Designing a minibinder against sporulation protein YqfC

Target, YqfC from Anaerofustis (possibly one domain of it): MKNFINDTKEKLTKSLQLPEEILLEKLNIEIMGNEKMNIINHKGIIFYSPENIRINTSSGLLSINGKDLLLSTLISEELIIEGQITSIEYII

Starting binder, 86 residues: MRPPYVQINEKIEKDGEEYIAIASASLNKKGKYEFVVLSGSFSGDEPIYIPPIEVDEEDIDDMLEFAEELPEEAGEILKKVVKKLQ

Predicted complex (target, then binder):
């Protein structure tokens, strides 16, 4: 029972390793106007502020700039950004 | 009956710095809960992002012990999410 907790603690000190089936799923990005953005199959969040969110993805580092940005949903496979989005940049 | 989804977002001010703490628990298709935790300073320090933790429903209370070993902001927000599942 507590083995999964200890395994998770070890992952905090190591790079995340994803199962092979997760690596087969494509990054999906849906943008609704300039106010909402849905990102599916991300690989984690590297940085968050109300002005900038940086997300690791299979397609590279994704940088989202804006104003009053919030993560209205943050779950294992999906995140939703709401606010005023001003730019979206891949850093590949 | 436990809710299938909980997320809590908090902004924390401490000694002139602003911190964000976000945690969620969601019931997946296997019938297990997945926990996600993010915390960090807006001033540019590296945030703490905890990879998703999959937990059987019977083991949810063990997340309280795990939360005690996290940095303060991450641990506190995780505890609040666990309490909403109880």
């Amino acid at each position: 029972m507590k083995n999964f907790i200890n395994d998770t603690k070890e992952k905090l000190t190591k790079s995340l390793q994803l199962p092979e089936e997760i690596l087969l799923e494509k990054l999906n990005i849906e943008i609704m106007g300039n106010e909402k953005m849905n990102i599916i199959n991300h690989k984690g969040i590297i940085f968050y502020s109300p002005e900038n969110i940086r997300i690791n993805t299979s397609s590279g580092l994704l940088s989202i700039n804006g104003k009053d940005l919030l993560l209205s949903t943050l779950i294992s496979e999906e995140l939703i950004i709401e606010g005023q989005i001003t730019s979206i940049e891949y850093i590949i | 009956m436990r809710p299938p989804y909980v997320q809590i977002n908090e902004k924390i001010e401490k000694d002139g710095e602003e911190y964000i703490a976000i945690a969620s628990a969601s019931l997946n298709k296997k019938g297990k809960y997945e926990f996600v935790v993010l915390s960090g300073s807006f001033s540019g320090d590296e945030p703490i992002y905890i990879p998703p933790i999959e937990v059987d429903e019977e083991d949810i209370d063990d997340m309280l012990e795990f939360a005690e070993e996290l940095p303060e902001e991450a641990g506190e927000i995780l505890k609040k999410v666990v309490k909403k599942l109880q």

The site spans the target's strand residues I46 to S49 and L71 to I75, the adjoining loops, and a helix carrying F4 and I5. Binder strands 1 and 2 hydrogen-bond to the target backbone at L71, S72 and L74, while strand 3 packs against target I45, L74 and I75. A binder loop lies along target I46 to P50, and binder helix 1 meets the target helix. All structures and binding outcomes here are computed, not measured.

1. Q: Is the Y5W + S41P variant predicted to be a better binder than the starting design? A: Yes, predicted better. On binder strand 1, Y5 rests on target I75, whereas the larger W5 brushes S72, T73 and I75. On strand 3, S41 grazes target F47, and P41 grazes Y48 as well. A broader ring or a stiffer backbone may help, but these faint contacts do not single out either. Both changes are carried forward.

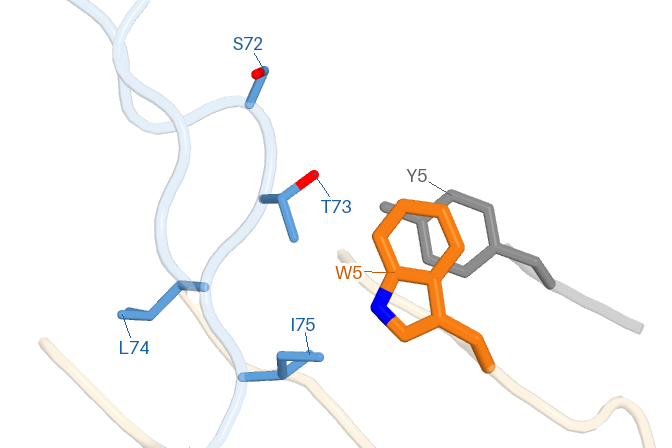
Y5W beside target S72, T73, L74 and I75, with the old side chain gray, the new one orange and target residues blue. Throughout, dashed lines are the polar contacts of just the one model drawn; the text goes by what most predictions agree on, which may be fewer bonds.

2. Q: Does P47A + D59N lose or gain affinity relative to the best design so far? A: It is predicted to gain affinity. In the binder loop, P47 packs against target I46 and F47, while A47 instead forms a backbone-to-backbone hydrogen bond with I46. Alanine has the backbone NH that proline lacks, which plausibly helps the chains pair. Binder position 59 has no lasting target contact before or after, though it may contribute indirectly. Both changes are kept.

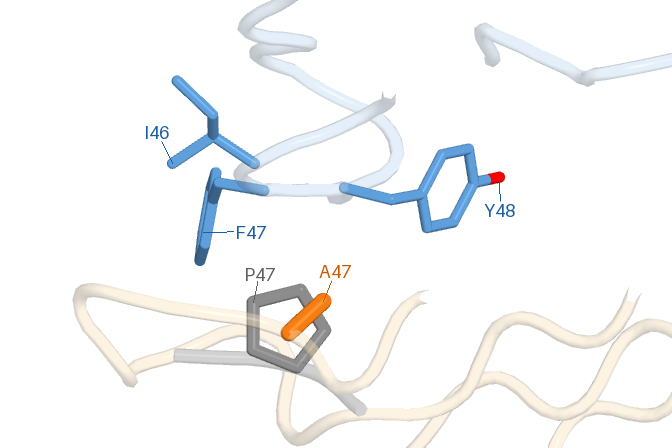
P47A beside target I46, F47 and Y48.

3. Q: Does the E34D + A47P variant still hold onto the target as well as before? A: No, it is predicted to hold on far less well. Proline at binder position 47 restores packing on target I46 and F47 but gives up the backbone hydrogen bond, a likely cost. On strand 3, the shorter D34 keeps the hydrogen bond to target S76 and also packs against it, while binder W5 gains contact with target T73. E34D may share the blame, and neither change is kept.

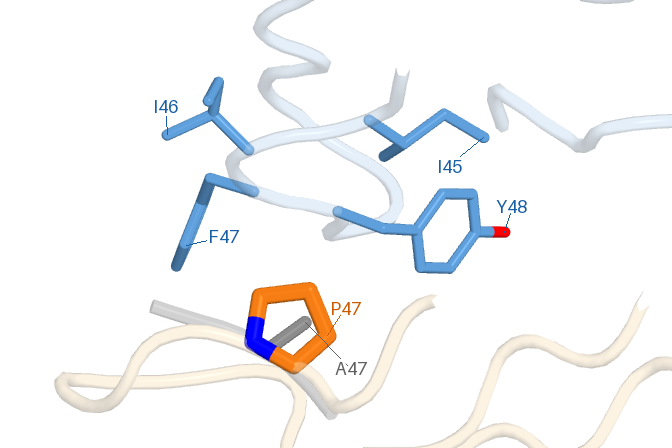
A47P beside target I45, I46, F47 and Y48.

4. Q: Would N9H + Y49F make the binder bind any differently from the best design so far? A: Yes, far more weakly in the prediction. Binder N9, on strand 1, hydrogen-bonds to the backbone of target L71, and Y49, on strand 4, lies against target G44 and I45. The variant has no reliable modelled placement, so its contacts are unknown. Histidine may not reproduce the amide's geometry, or the tyrosine hydroxyl may matter. Both changes are dropped.

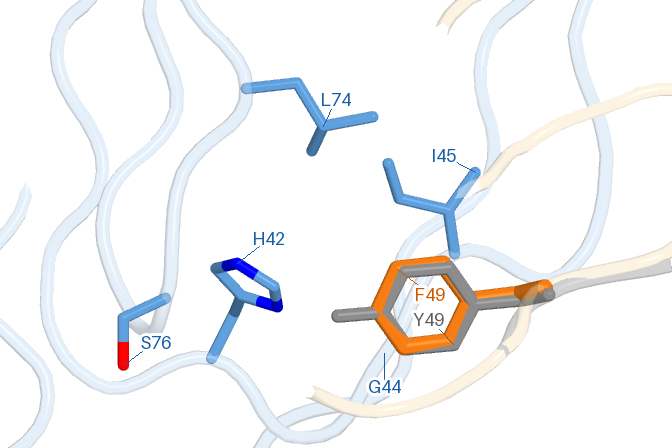
Y49F overlaid on the earlier design's pose, near target H42, G44 and I45.

5. Q: What's the likely effect of L38N + G44S? A: Likely a large loss in binding. Binder L38, on strand 3, sits against the nonpolar target residues I45 and L74. N38 leaves L74, contacts target G44 and I45, and hydrogen-bonds to the I45 backbone. Binder G44 grazes target F47 and R54, but its serine replacement makes no stable contact. The binder shifts, and its Q7 loses the bond to target L71. A polar amide probably suits this greasy patch poorly, though losing a flexible loop glycine could also hurt. Neither change stays.

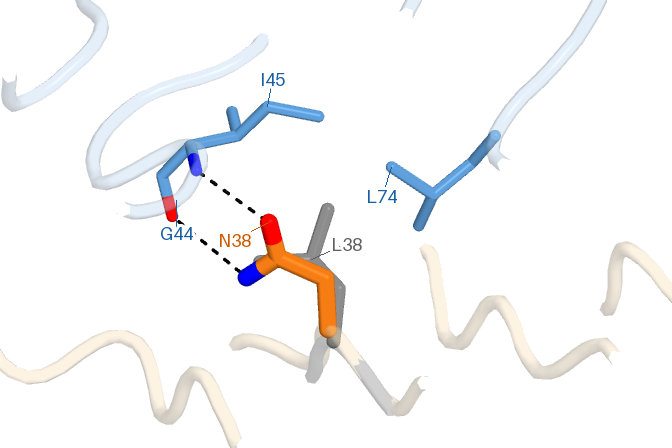
L38N near target G44, I45 and L74, with the old binder overlaid on the new pose.

6. Q: Is the I22L + E34D variant predicted to strengthen or weaken binding? A: Predicted to weaken it greatly. On binder strand 2, I22 touches both target L71 and L74, but L22 reaches only L74, suggesting that branching matters even at equal size. D34 again hydrogen-bonds to and packs against target S76. Since E34D appears in two heavy losses, it remains suspect despite its intact contact. The variant is set aside.

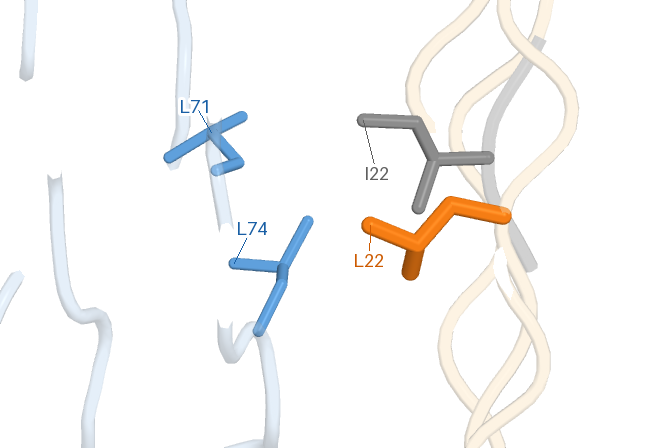
I22L beside target L71 and L74.

7. Q: Is the L38V + E46Y variant predicted to be the better binder here? A: No, predicted worse. Binder V38 keeps leucine's partners, target I45 and L74, and in the loop Y46 packs against target I46, which E46 only skims. Elsewhere, binder D45 gains a backbone hydrogen bond to target R54, while Q7 loses its bond to target S72. The shorter valine may fill the patch less well, but the contacts do not settle the cause. Neither change is adopted.

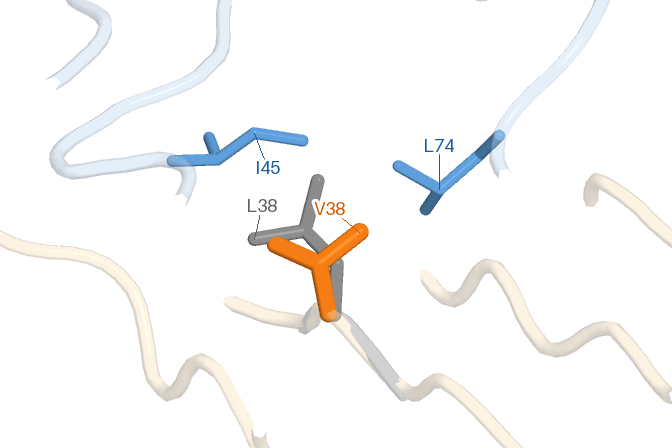
L38V near target I45 and L74, with the old binder overlaid on the new pose.

8. Q: Does A47W + Y49R lose or gain affinity? A: It is predicted to lose a great deal. Binder W47 lies against target F47 and Y48 but lacks the backbone bond to I46. R49 trades tyrosine's packing on target G44 and I45 for a hydrogen bond to the I45 backbone and contact with I46. Binder W5 also moves from target I75 to T73, and Q7 loses its bond to target S72. The added contacts apparently cannot replace the original fit, and both changes are discarded.

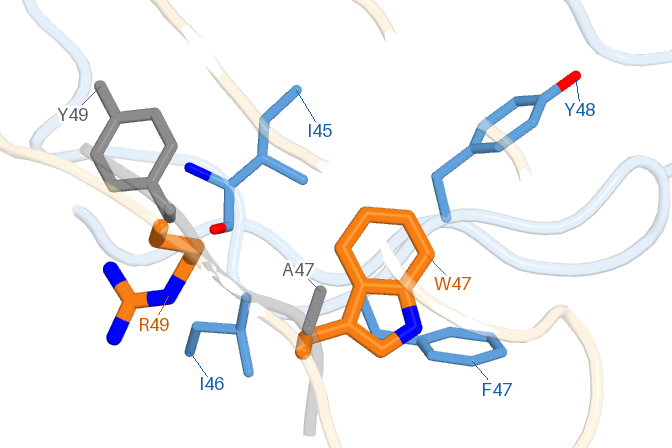
A47W + Y49R near target I45, I46, F47 and Y48, with the old binder overlaid on the new pose.

9. Q: Does the Q7T + F42Y variant still hold onto the target as well as before? A: No, its predicted hold is much weaker. Binder Q7, on strand 1, hydrogen-bonds to the target backbone at L71, S72 and L74 and packs on T73 and L74. Binder F42, in the loop, covers target Y48, S49 and P50. The variant cannot be placed with confidence. Threonine is probably too short for glutamine's bonds, while tyrosine at least preserves a ring. Neither change is kept.

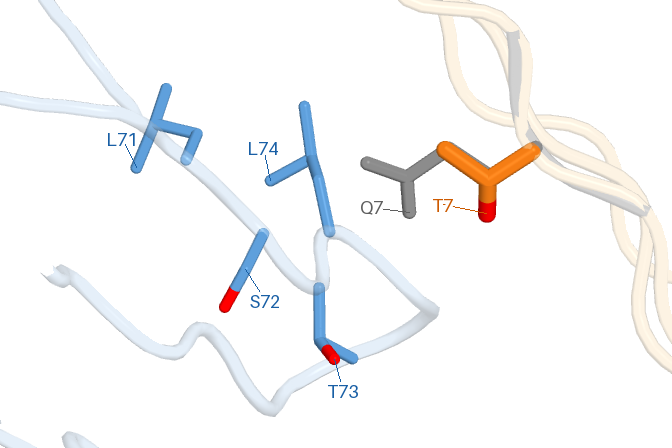
Q7T overlaid on the earlier design's pose, near target L71, S72, T73 and L74.

10. Q: Would E34F + F42I change how the binder binds? A: Yes, it is predicted to bind far more weakly. Phenylalanine at binder position 34 cannot make glutamate's side-chain hydrogen bond to target S76, and isoleucine at 42 lacks the flat ring that covers target Y48 to P50. No dependable pose emerges, so either explanation is an inference. Both changes are dropped.

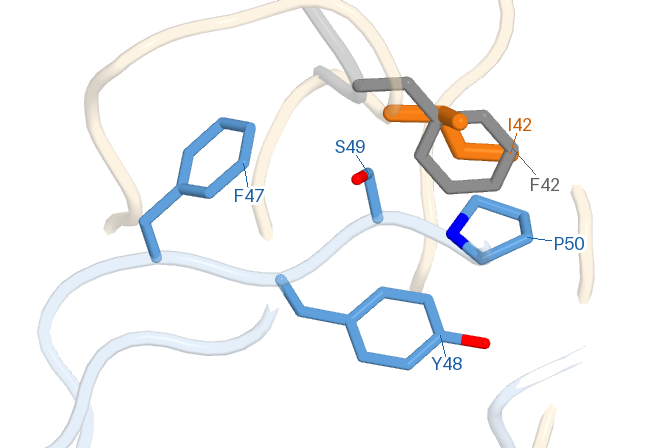
F42I overlaid on the earlier design's pose, near target F47, Y48, S49 and P50.

11. Q: What's the likely effect of W5Y + I50A? A: Likely a large loss in binding. At binder position 5, both rings rest on target I75, and at position 50, on strand 4, neither side chain holds a lasting target contact. The contacts therefore leave the loss unexplained. Tryptophan's greater surface may matter, or isoleucine may support the binder's own fold. W5 and I50 stay.

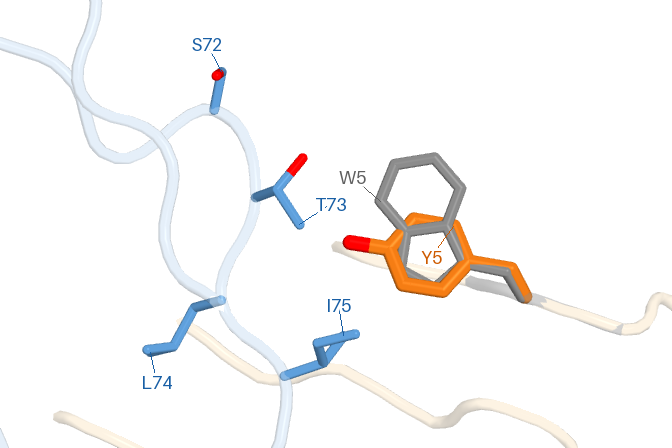
W5Y near target S72, T73, L74 and I75, with the old binder overlaid on the new pose.

12. Q: Is the E34Y + V36W variant predicted to strengthen or weaken binding? A: Predicted to weaken it sharply. On binder strand 3, E34 hydrogen-bonds to target S76, and the compact V36 nestles against target L74 and I75. The variant's placement is too uncertain to read contacts from. Two bulky rings on the same face of the strand may simply crowd the target. Neither is carried forward.

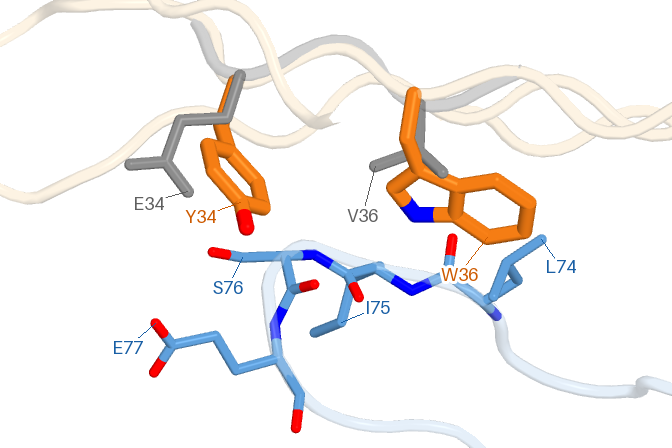
E34Y + V36W overlaid on the earlier design's pose, near target L74, I75, S76 and E77.

13. Q: Is the D45E + I48L variant predicted to be the better binder here? A: Yes, predicted better. In the binder loop, D45 lightly touches target I46, F47 and R54, while the longer E45 grazes only F47. At binder position 48, on strand 4, neither isoleucine nor leucine has a stable target contact. The contacts do not explain the gain, though these conservative changes may adjust the loop's shape. Both join the best design so far.

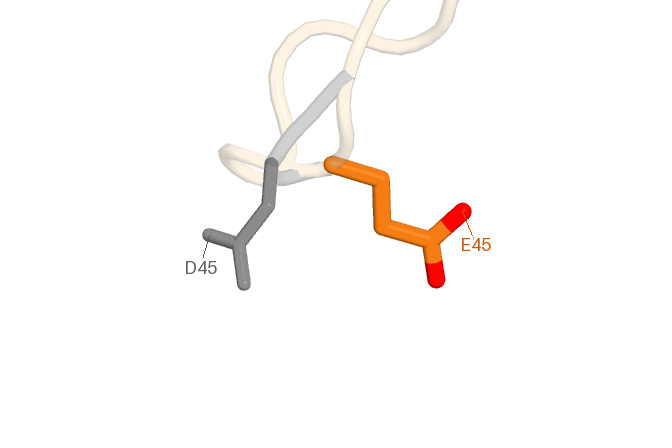
D45E with the old binder overlaid on the new pose and no target residue close enough to draw.

14. Q: Does L38F + F42Y lose or gain affinity? A: It is predicted to lose heavily. Binder F38 keeps target I45 but exchanges L74 for F47 and Y48, while Y42 retains phenylalanine's contacts with target Y48 to P50. Binder A47 loses its backbone bond to target I46, E46 loses its packing there, and M63 leaves target F4. The larger ring at 38 may be prying the neighboring loop away. Both changes are discarded.

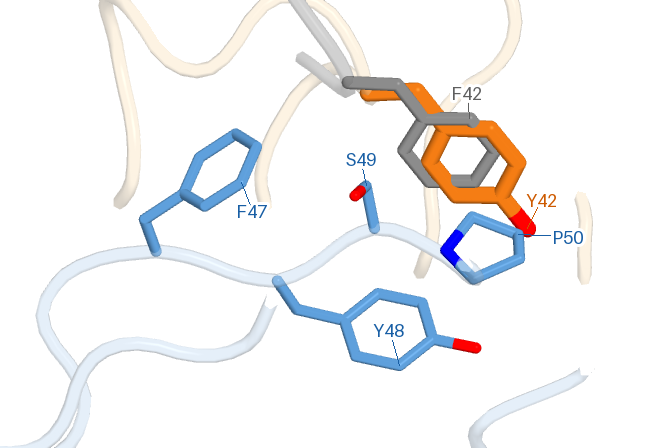
F42Y beside target F47, Y48, S49 and P50.

15. Q: Does the N9W + P41Y variant still hold onto the target as well as before? A: No, it is predicted to hold on far less well. Tryptophan replaces the small binder amide that bonds to the backbone of target L71, and tyrosine replaces a proline that only skims target F47 and Y48. The modelled arrangement is unreliable. As with N9H, losing the amide is a plausible cause, but position 41 could also contribute. Neither change stays.

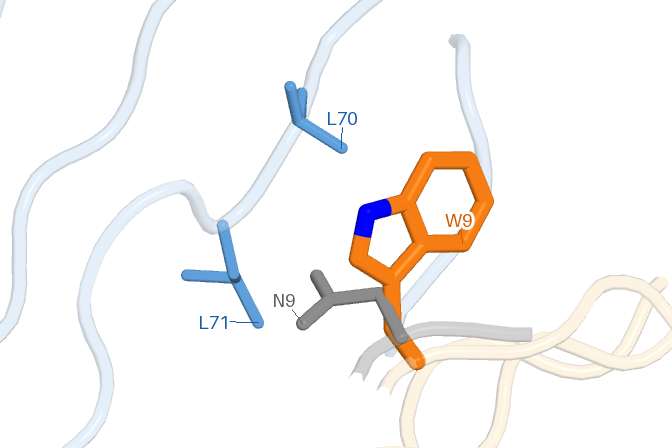
N9W overlaid on the earlier design's pose, near target L70 and L71.

16. Q: Would E45D + E46G make the binder bind any differently? A: Yes, more weakly in the prediction. Binder D45 brushes target I46 and R54 where E45 brushes F47. Binder E46 now packs against target I46, whereas G46 only grazes I46 and F47. Glycine removes that packing surface and may loosen the loop, although the return to aspartate could matter too. Both glutamates stay.

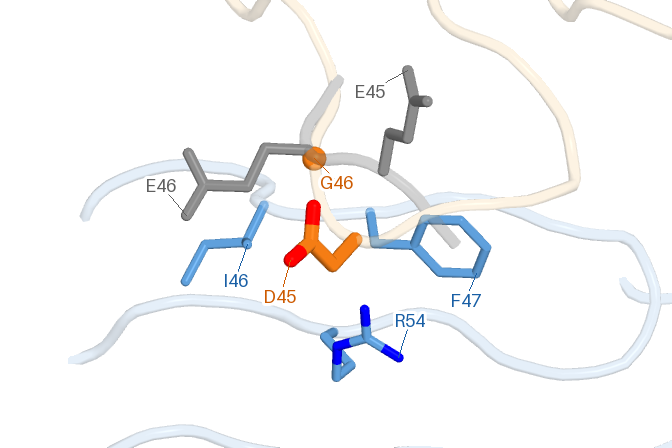
E45D + E46G beside target I46, F47 and R54.

17. Q: What's the likely effect of Q7Y + E65W? A: Likely a large loss in binding. Binder Q7 here bonds to the backbone of target L71 and L74 and packs against T73 and L74, while E65, on helix 1, has no lasting target contact. No trustworthy pose is found for the variant. Like threonine, tyrosine lacks glutamine's amide, making position 7 the likelier cause without ruling out E65W. Both changes are dropped.

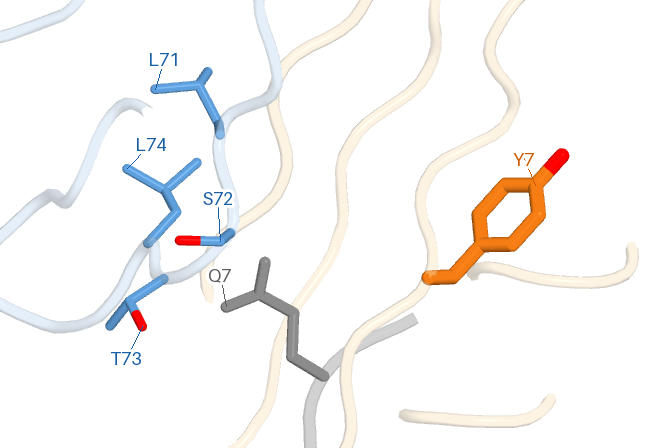
Q7Y overlaid on the earlier design's pose, near target L71, S72, T73 and L74.

18. Q: Is the F42Y + I53N variant predicted to strengthen or weaken binding? A: Neither; predicted binding stays about the same. Binder Y42 covers target Y48, S49 and P50 just as phenylalanine does. On strand 5, N53 gives up isoleucine's contact with target F4. Unless the effects cancel, both changes are tolerated, which points to Q7T and L38F as the main costs in the earlier F42Y variants. The best design so far is unchanged.

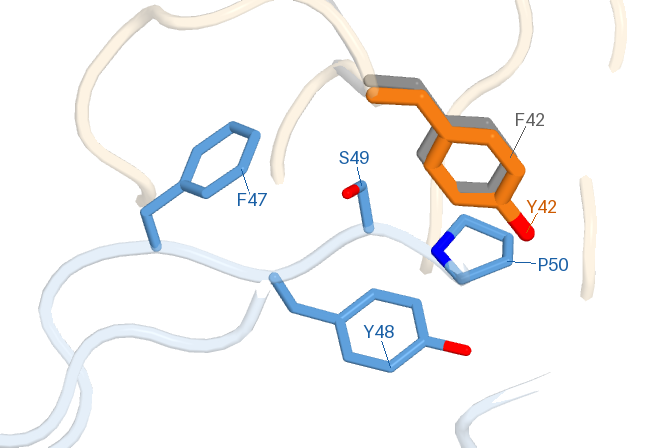
F42Y near target F47, Y48, S49 and P50, with the old binder overlaid on the new pose.

19. Q: Is the F42R + P52D variant predicted to be the better binder here? A: No, predicted far worse. Binder R42 keeps only target P50 of the ring's partners, and in another loop D52 merely grazes target S76, which proline packs against. The binder shifts: its L38 moves from target I45 to Y48, and E46 and A47 lose their packing and backbone bond with target I46. Charged side chains seem poor substitutes for these nonpolar rings, though their effects cannot be separated. Neither is kept.

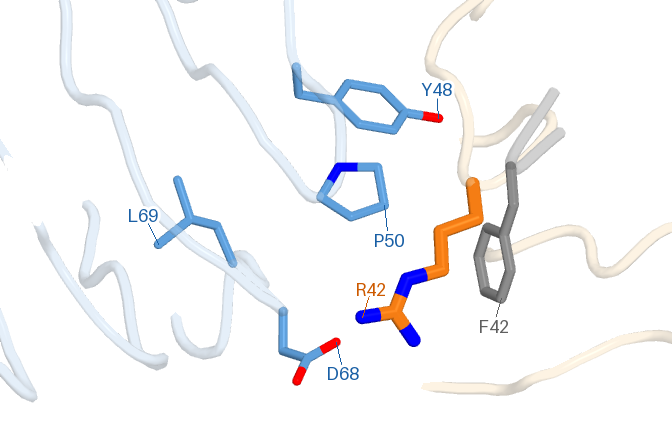
F42R near target Y48, P50, D68 and L69, with the old binder overlaid on the new pose.

The best design overall is variant 13, which carries Y5W + S41P + D45E + P47A + I48L + D59N. It is predicted to bind far better than the start, with a confidently modelled interface.

Final binder: MRPPWVQINEKIEKDGEEYIAIASASLNKKGKYEFVVLSGPFSGEEALYIPPIEVDEENIDDMLEFAEELPEEAGEILKKVVKKLQ

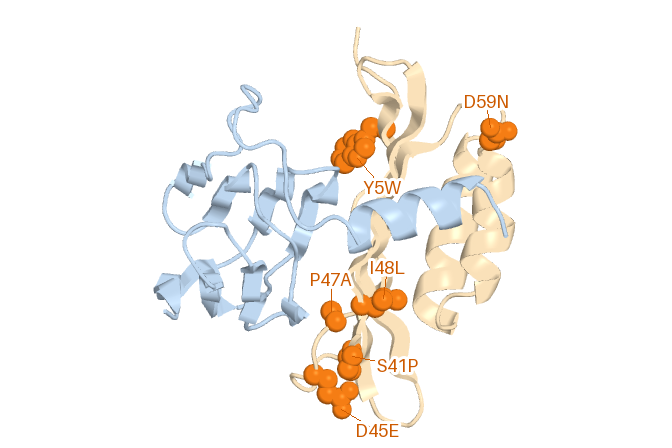
The whole final complex, with the target pale blue, the binder pale orange and side chains that differ from the start as orange spheres.

What does this target want from a binder? Every variant pairs two changes, so each preference is an inference, but the predictions favor hydrogen bonds to the target's backbone, flanked by snug nonpolar packing. Along target L71 to L74, they favor the amides of binder Q7 and N9, with S24 adding a further bond. At target I46, they favor the backbone pairing made by a small binder A47, with E46 packing alongside. Binder E34 supplies the hydrogen bond to target S76.

For packing, the predictions favor medium-sized aliphatic side chains, binder I22, V36 and L38, around target L74 and its neighbors I45, L71 and I75. They favor aromatic rings at binder W5 over target I75, Y49 over target G44 and I45, and F42 over target Y48 to P50, where tyrosine also seems acceptable. Binder V55, D62, M63 and F66 gather around target F4, while I53's contact there appears dispensable.

The predictions disfavor replacing binder Q7, N9 or E34, putting proline or tryptophan at 47, adding bulk at 36 or 38, making 38 polar, and removing the ring at 42. New contacts often accompany weaker predicted binding, so they are best judged by whether the existing backbone bonds and packing survive.